# Reading a minibinder's interface with an LprI domain protein

The starting design is a 71-residue helical minibinder that sits against a largely helical surface of its target, a lysozyme inhibitor LprI N-terminal domain-containing protein from Hyphomicrobiales.

Target sequence: MMRLKLAALALVAMAIATQADAASFDCSKARMPDEKAVCGHPGLSELDTQMAALWYSYKRFPFLMGANGVRWDDAHRFLADRRQCGANVACLRRVYQARISALKAGIRWGMQNYTRQ

Starting binder: SEAEDVARAVRAFIRYIRSTLRRGGPESEETRDALYLHAVLRTTKPDVAQRVLDHFLATGDDEAVRAILNF

Every structure and binding outcome here comes from computation rather than experiment.

On binder helix 1, A9, A12 and F13 cover target A52, A53 and Y56. Binder R15 hydrogen-bonds to target S45 and T49, and binder Y16 to target Q50. Helix 2 lays L37, V40 and L41 across a hydrophobic patch that includes target L54, Y56, F61, I107 and M111. Binder D5, R23 and D33 form salt bridges with target K59, E46 and K104, respectively.

Each mutant is made from the current lead, initially this design, and compared with it. Swaps always refer to binder residues.

## The end of helix 2

After T43→I, how well does the binder bind? Better, by prediction, and this mutant becomes the current lead. Both side chains rest against target T115, so the contacts alone do not explain the gain. Isoleucine keeps threonine's branching but has no hydroxyl, which may suit the border of a hydrophobic patch.

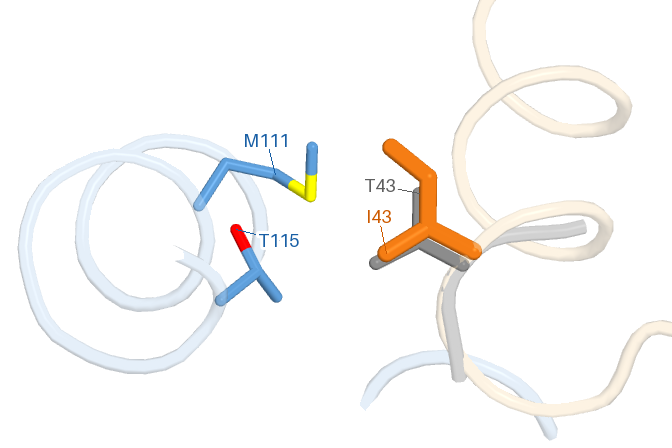
T43→I beside target M111 and T115, with the old side chain gray, the new one orange and target residues blue. Only one of the repeated predictions is pictured each time, with dashes for its possible hydrogen bonds; a bond that most other predictions lack is treated as absent in the text.

## The middle of helix 1

What happens to affinity when R15→T is introduced? Predicted affinity holds about steady, and the lead keeps arginine. Threonine gives up hydrogen bonds to target S45, T49 and the D21 backbone but still lies against T49, while binder I43 shifts from target T115 to Y114. Those hydrogen bonds appear to be dispensable.

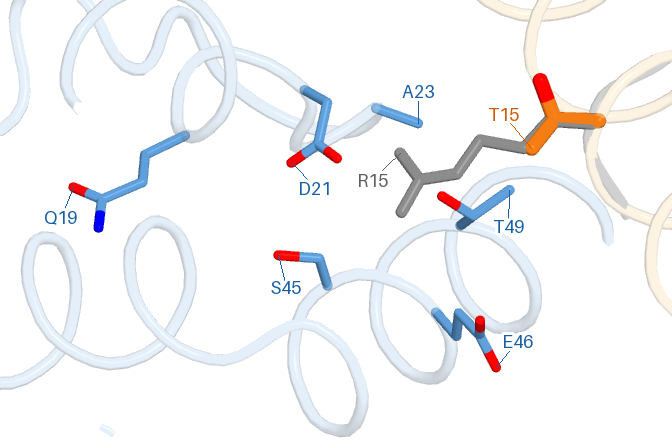
R15→T with target D21, S45 and T49.

Could R15→Y weaken the interaction? Yes, it is predicted to weaken it greatly. Arginine reaches target D21, S45 and T49, whereas the tyrosine mutant cannot be placed reliably on the target. Since threonine is tolerated, the bulky, rigid ring is a likelier cause than the missing hydrogen bonds.

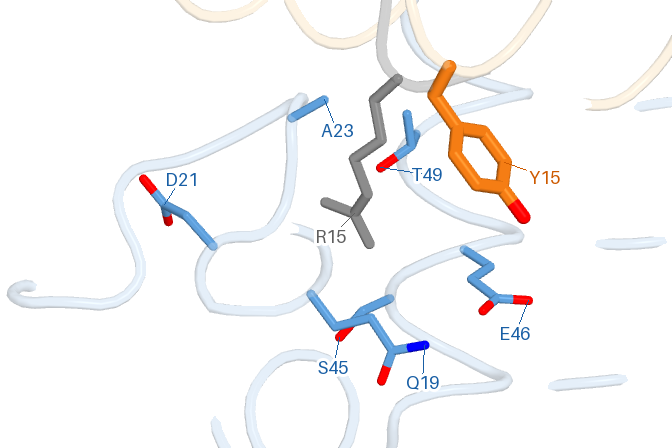
R15→Y with target D21, S45 and T49.

How well does the binder bind after A9→R? Far less well, the prediction says. Alanine nestles against target Y56, and with arginine no dependable arrangement of the complex emerges. There is probably too little room here for a long side chain.

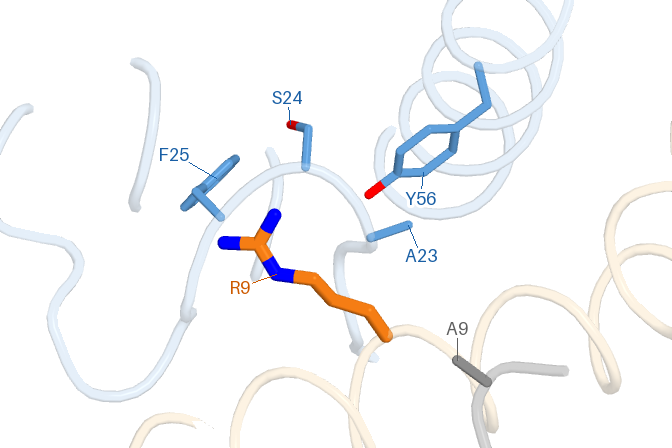
A9→R near target F25 and Y56, with the old binder laid onto the new pose.

What does A12→Q do to affinity? Computed affinity falls sharply. Alanine only grazes target A23, T49, A52 and A53, while glutamine presses against A23 and A52 and hydrogen-bonds to the A23 backbone. Added contacts need not help: a small residue may let the whole helix sit more comfortably.

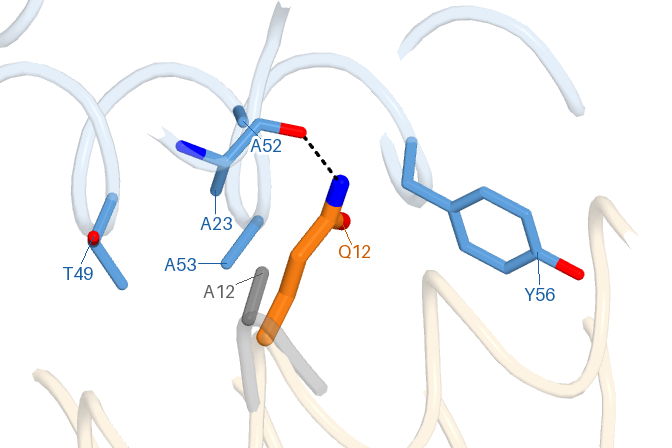
A12→Q among target A23, T49, A52 and A53.

## The margins of the interface

Could Y36→E weaken the interaction? Unlikely; it is predicted to strengthen it, and the swap joins I43 in the current lead. On helix 2, tyrosine brushes target M111, and glutamate has no lasting partner. A negative charge may suit the neighborhood of target R108, but no salt bridge is seen to support that idea.

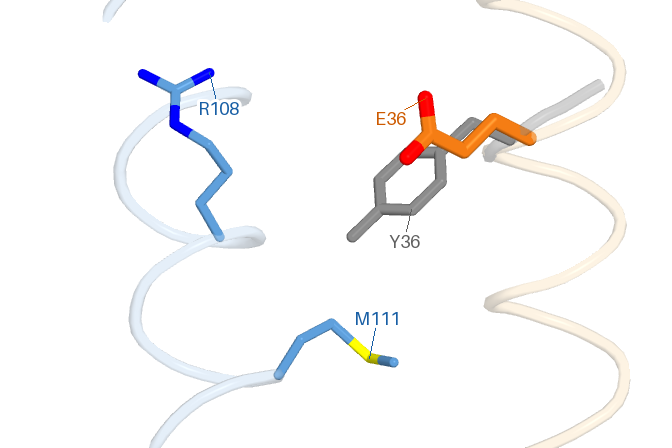
Y36→E with target R108 and M111.

With R11→E in place, how well does the binder bind? It is expected to bind much less well. Neither residue at this helix 1 position stays in touch with the target, so contacts offer no explanation. Reversing the charge might disturb longer-range electrostatics or the binder's own helix.

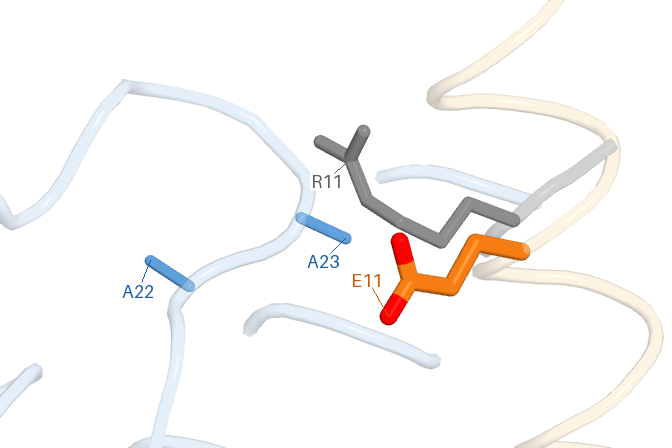
R11→E with target A22 and A23.

What happens to affinity with D5→E? Predicted affinity rises, and the swap is carried forward with I43 and E36. In the lead it replaces, this aspartate early in helix 1 only skims target Y56 and K59. Glutamate lies against Y56 and forms salt bridges with both K59 and R60 of the target. Its extra methylene plausibly gives the same charge the reach it needs.

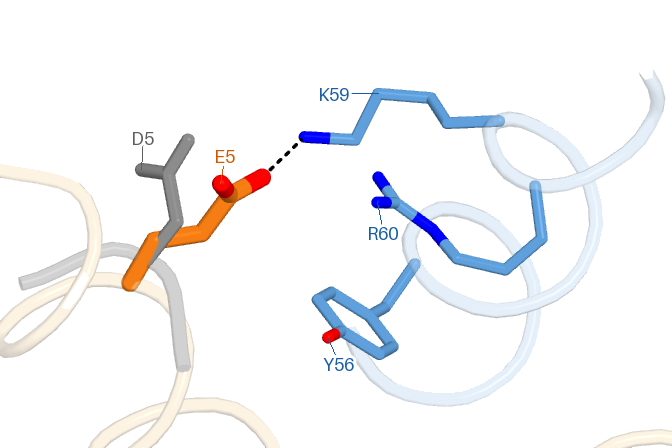
D5→E with target Y56, K59 and R60.

Might R8→H loosen the interaction? Yes, and by a wide computed margin. On helix 1, arginine lightly touches target A23, while histidine holds no contact. Elsewhere, binder T44 leaves target F61 and binder R15 gains a hydrogen bond to the target D21 backbone. These small shifts do not readily account for so large a loss.

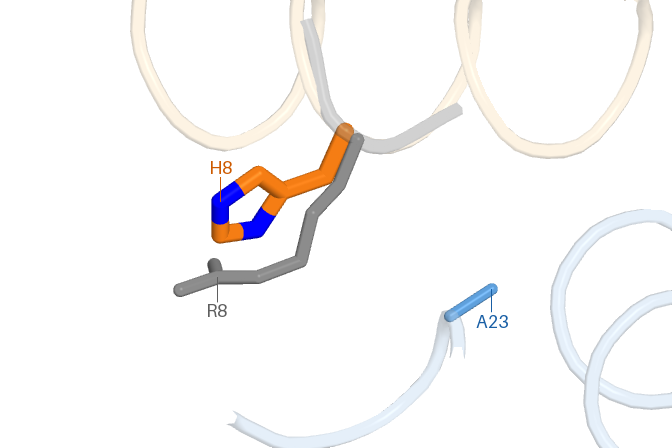
R8→H with target A23.

## Around target Q50 and along both helices

After Y16→L, how well does the binder bind? Much more weakly, by prediction. Leucine still leans from helix 1 onto target Q50 but cannot make tyrosine's hydrogen bond to it. Hydrophobic contact alone seems insufficient, although this swap removes the ring and hydroxyl together.

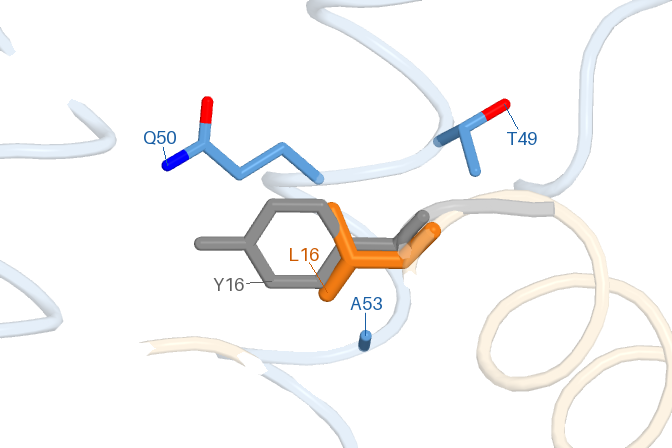
Y16→L with target T49, Q50 and A53.

How does affinity respond to Y16→E? Modelled affinity drops steeply. Tyrosine both covers and hydrogen-bonds to target Q50, whereas this mutant finds no trustworthy placement. Glutamate can accept hydrogen bonds, but its charged, flexible side chain is probably a poor substitute for a neutral ring.

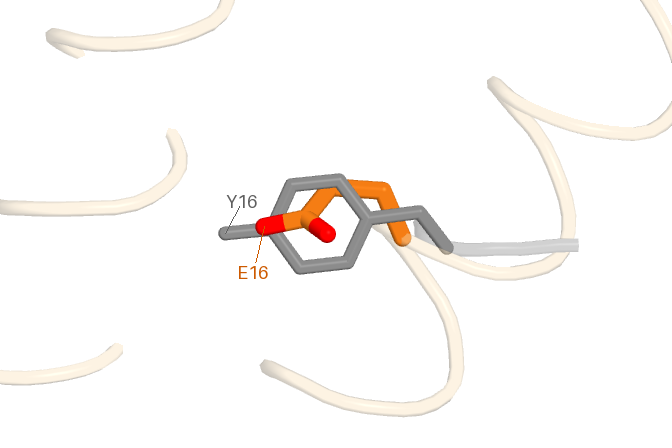
Y16→E, with the old binder laid onto the new pose.

Could I43→T weaken the interaction? Yes, restoring the starting residue is predicted to weaken it. In the current lead, isoleucine just reaches target M111, and threonine keeps no contact. Binder T44 also loses target F61, while binder R15 gains the bond to the target D21 backbone. Both directions of this swap thus suggest a preference for a nonpolar side chain.

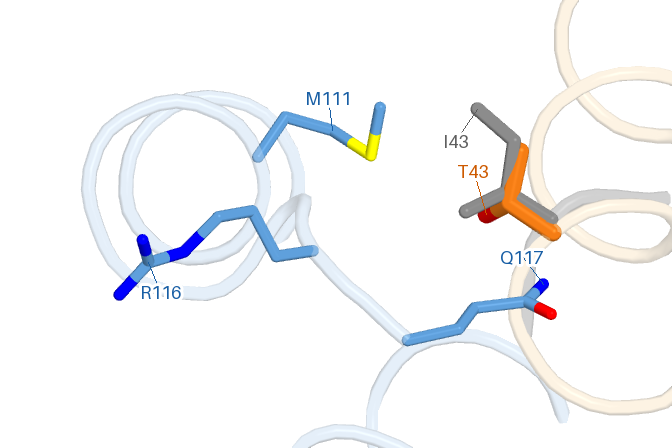
I43→T with target M111, R116 and Q117.

How well does the R8→K mutant bind? Far less well than the lead, as computed. Lysine retains the positive charge and the glancing contact with target A23, and binder R15 again picks up the target D21 backbone. The contacts leave the loss unexplained, but together with histidine this result suggests that arginine's length or guanidinium group matters.

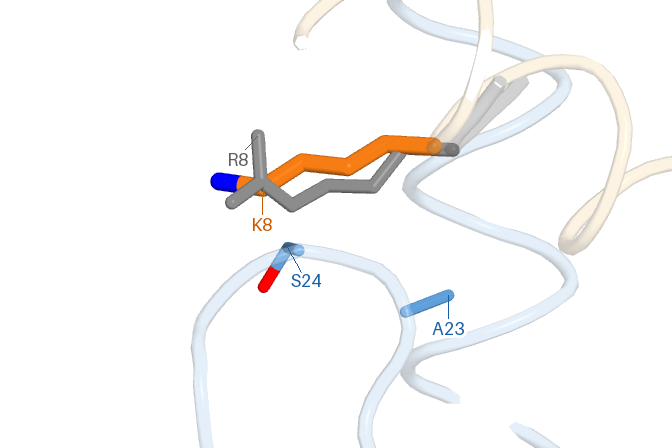
R8→K with target A23 and S24.

What happens to affinity when Y16→S is introduced? It is predicted to fall a long way, and the binder's position becomes uncertain. Serine keeps a hydroxyl but is probably too short to present it to target Q50 as tyrosine does. All three replacements fit a need for ring and hydroxyl together.

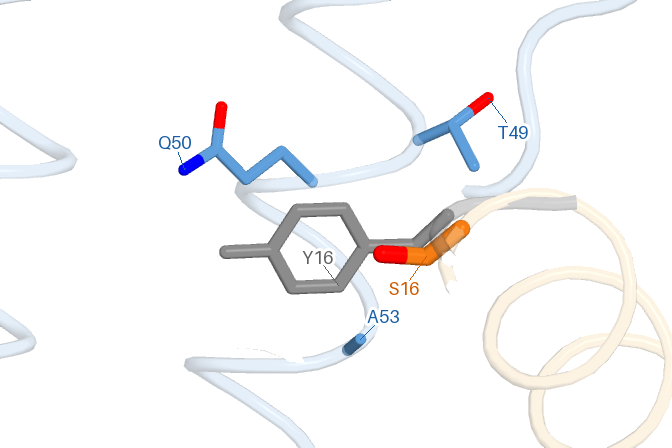
Y16→S with target T49, Q50 and A53.

## Helix 1 between target E46 and R60

Could E5→L weaken the interaction? Yes, the expected loss is severe, and no convincing bound arrangement is found. Leucine could in principle cover target Y56, but it cannot replace glutamate's salt bridges to target K59 and R60. Charge appears to matter here along with reach.

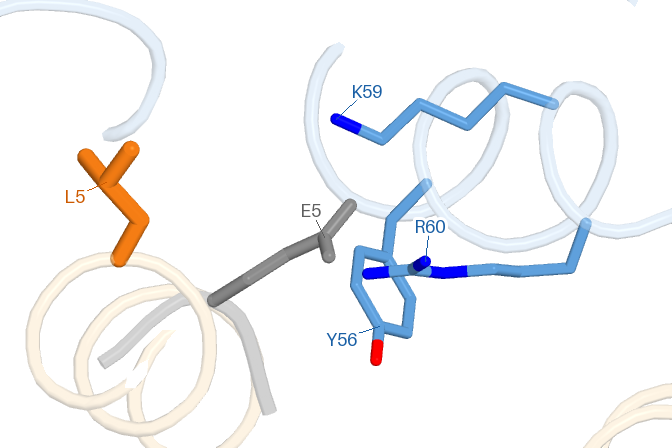
E5→L with target Y56, K59 and R60.

After R23→E, how well does the binder bind? Much less well, according to the prediction. Arginine's salt bridge with target E46 gives way to two negative charges close together. Repulsion is the likely cause, and a new bond from binder R15 to the target D21 backbone does not make up for it.

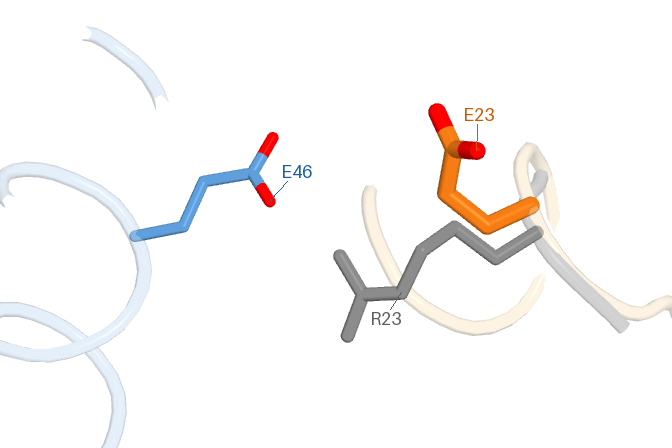
R23→E with target E46.

What does A9→V do to affinity? Computed affinity falls heavily. Valine loses alanine's contact with target Y56, binder E5 loses its bridge to target R60, and binder A12 and L37 leave target A53. New contacts form from binder R8, A12 and K45 to target A23, T49 and Y56, respectively. Even modest extra bulk seems to shift how the binder sits, consistent with the arginine result.

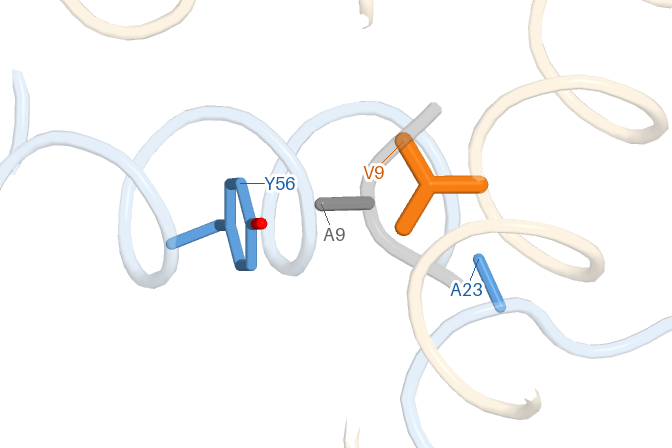
A9→V with target A23 and Y56.

## The whole interface

The best design in the series carries D5→E + Y36→E + T43→I. It is predicted to bind far better than the start, and its interface is modelled with confidence.

Final binder: SEAEEVARAVRAFIRYIRSTLRRGGPESEETRDALELHAVLRITKPDVAQRVLDHFLATGDDEAVRAILNF

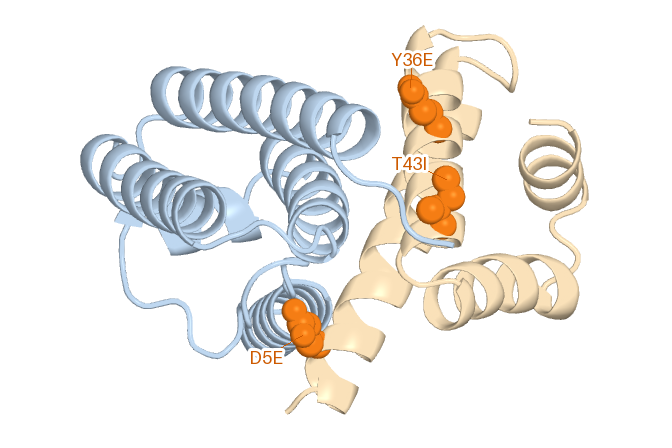
The final complex, with the target pale blue, the binder pale orange and the side chains that differ from the start as orange spheres.

The predictions favor a close-fitting, nonpolar center, with alanine at binder positions 9 and 12 against target Y56 and A53. Binder F13, L37, V40, L41 and V48 extend that surface, and binder D33 pairs with target K104, although no mutant tests these residues.

Around the center, they favor glutamate at binder position 5 for target K59 and R60, arginine at 23 for target E46, and tyrosine at 16 for target Q50. Binder position 15 accepts arginine or threonine. At the binder's margins they prefer isoleucine at 43, glutamate at 36 and arginine at 8 and 11, for reasons the contacts do not settle.

The binder changes they disfavor most are added bulk at 9 or 12, tyrosine at 15, replacing R8 or Y16, losing the negative charge at 5, and reversing the charge at 11 or 23.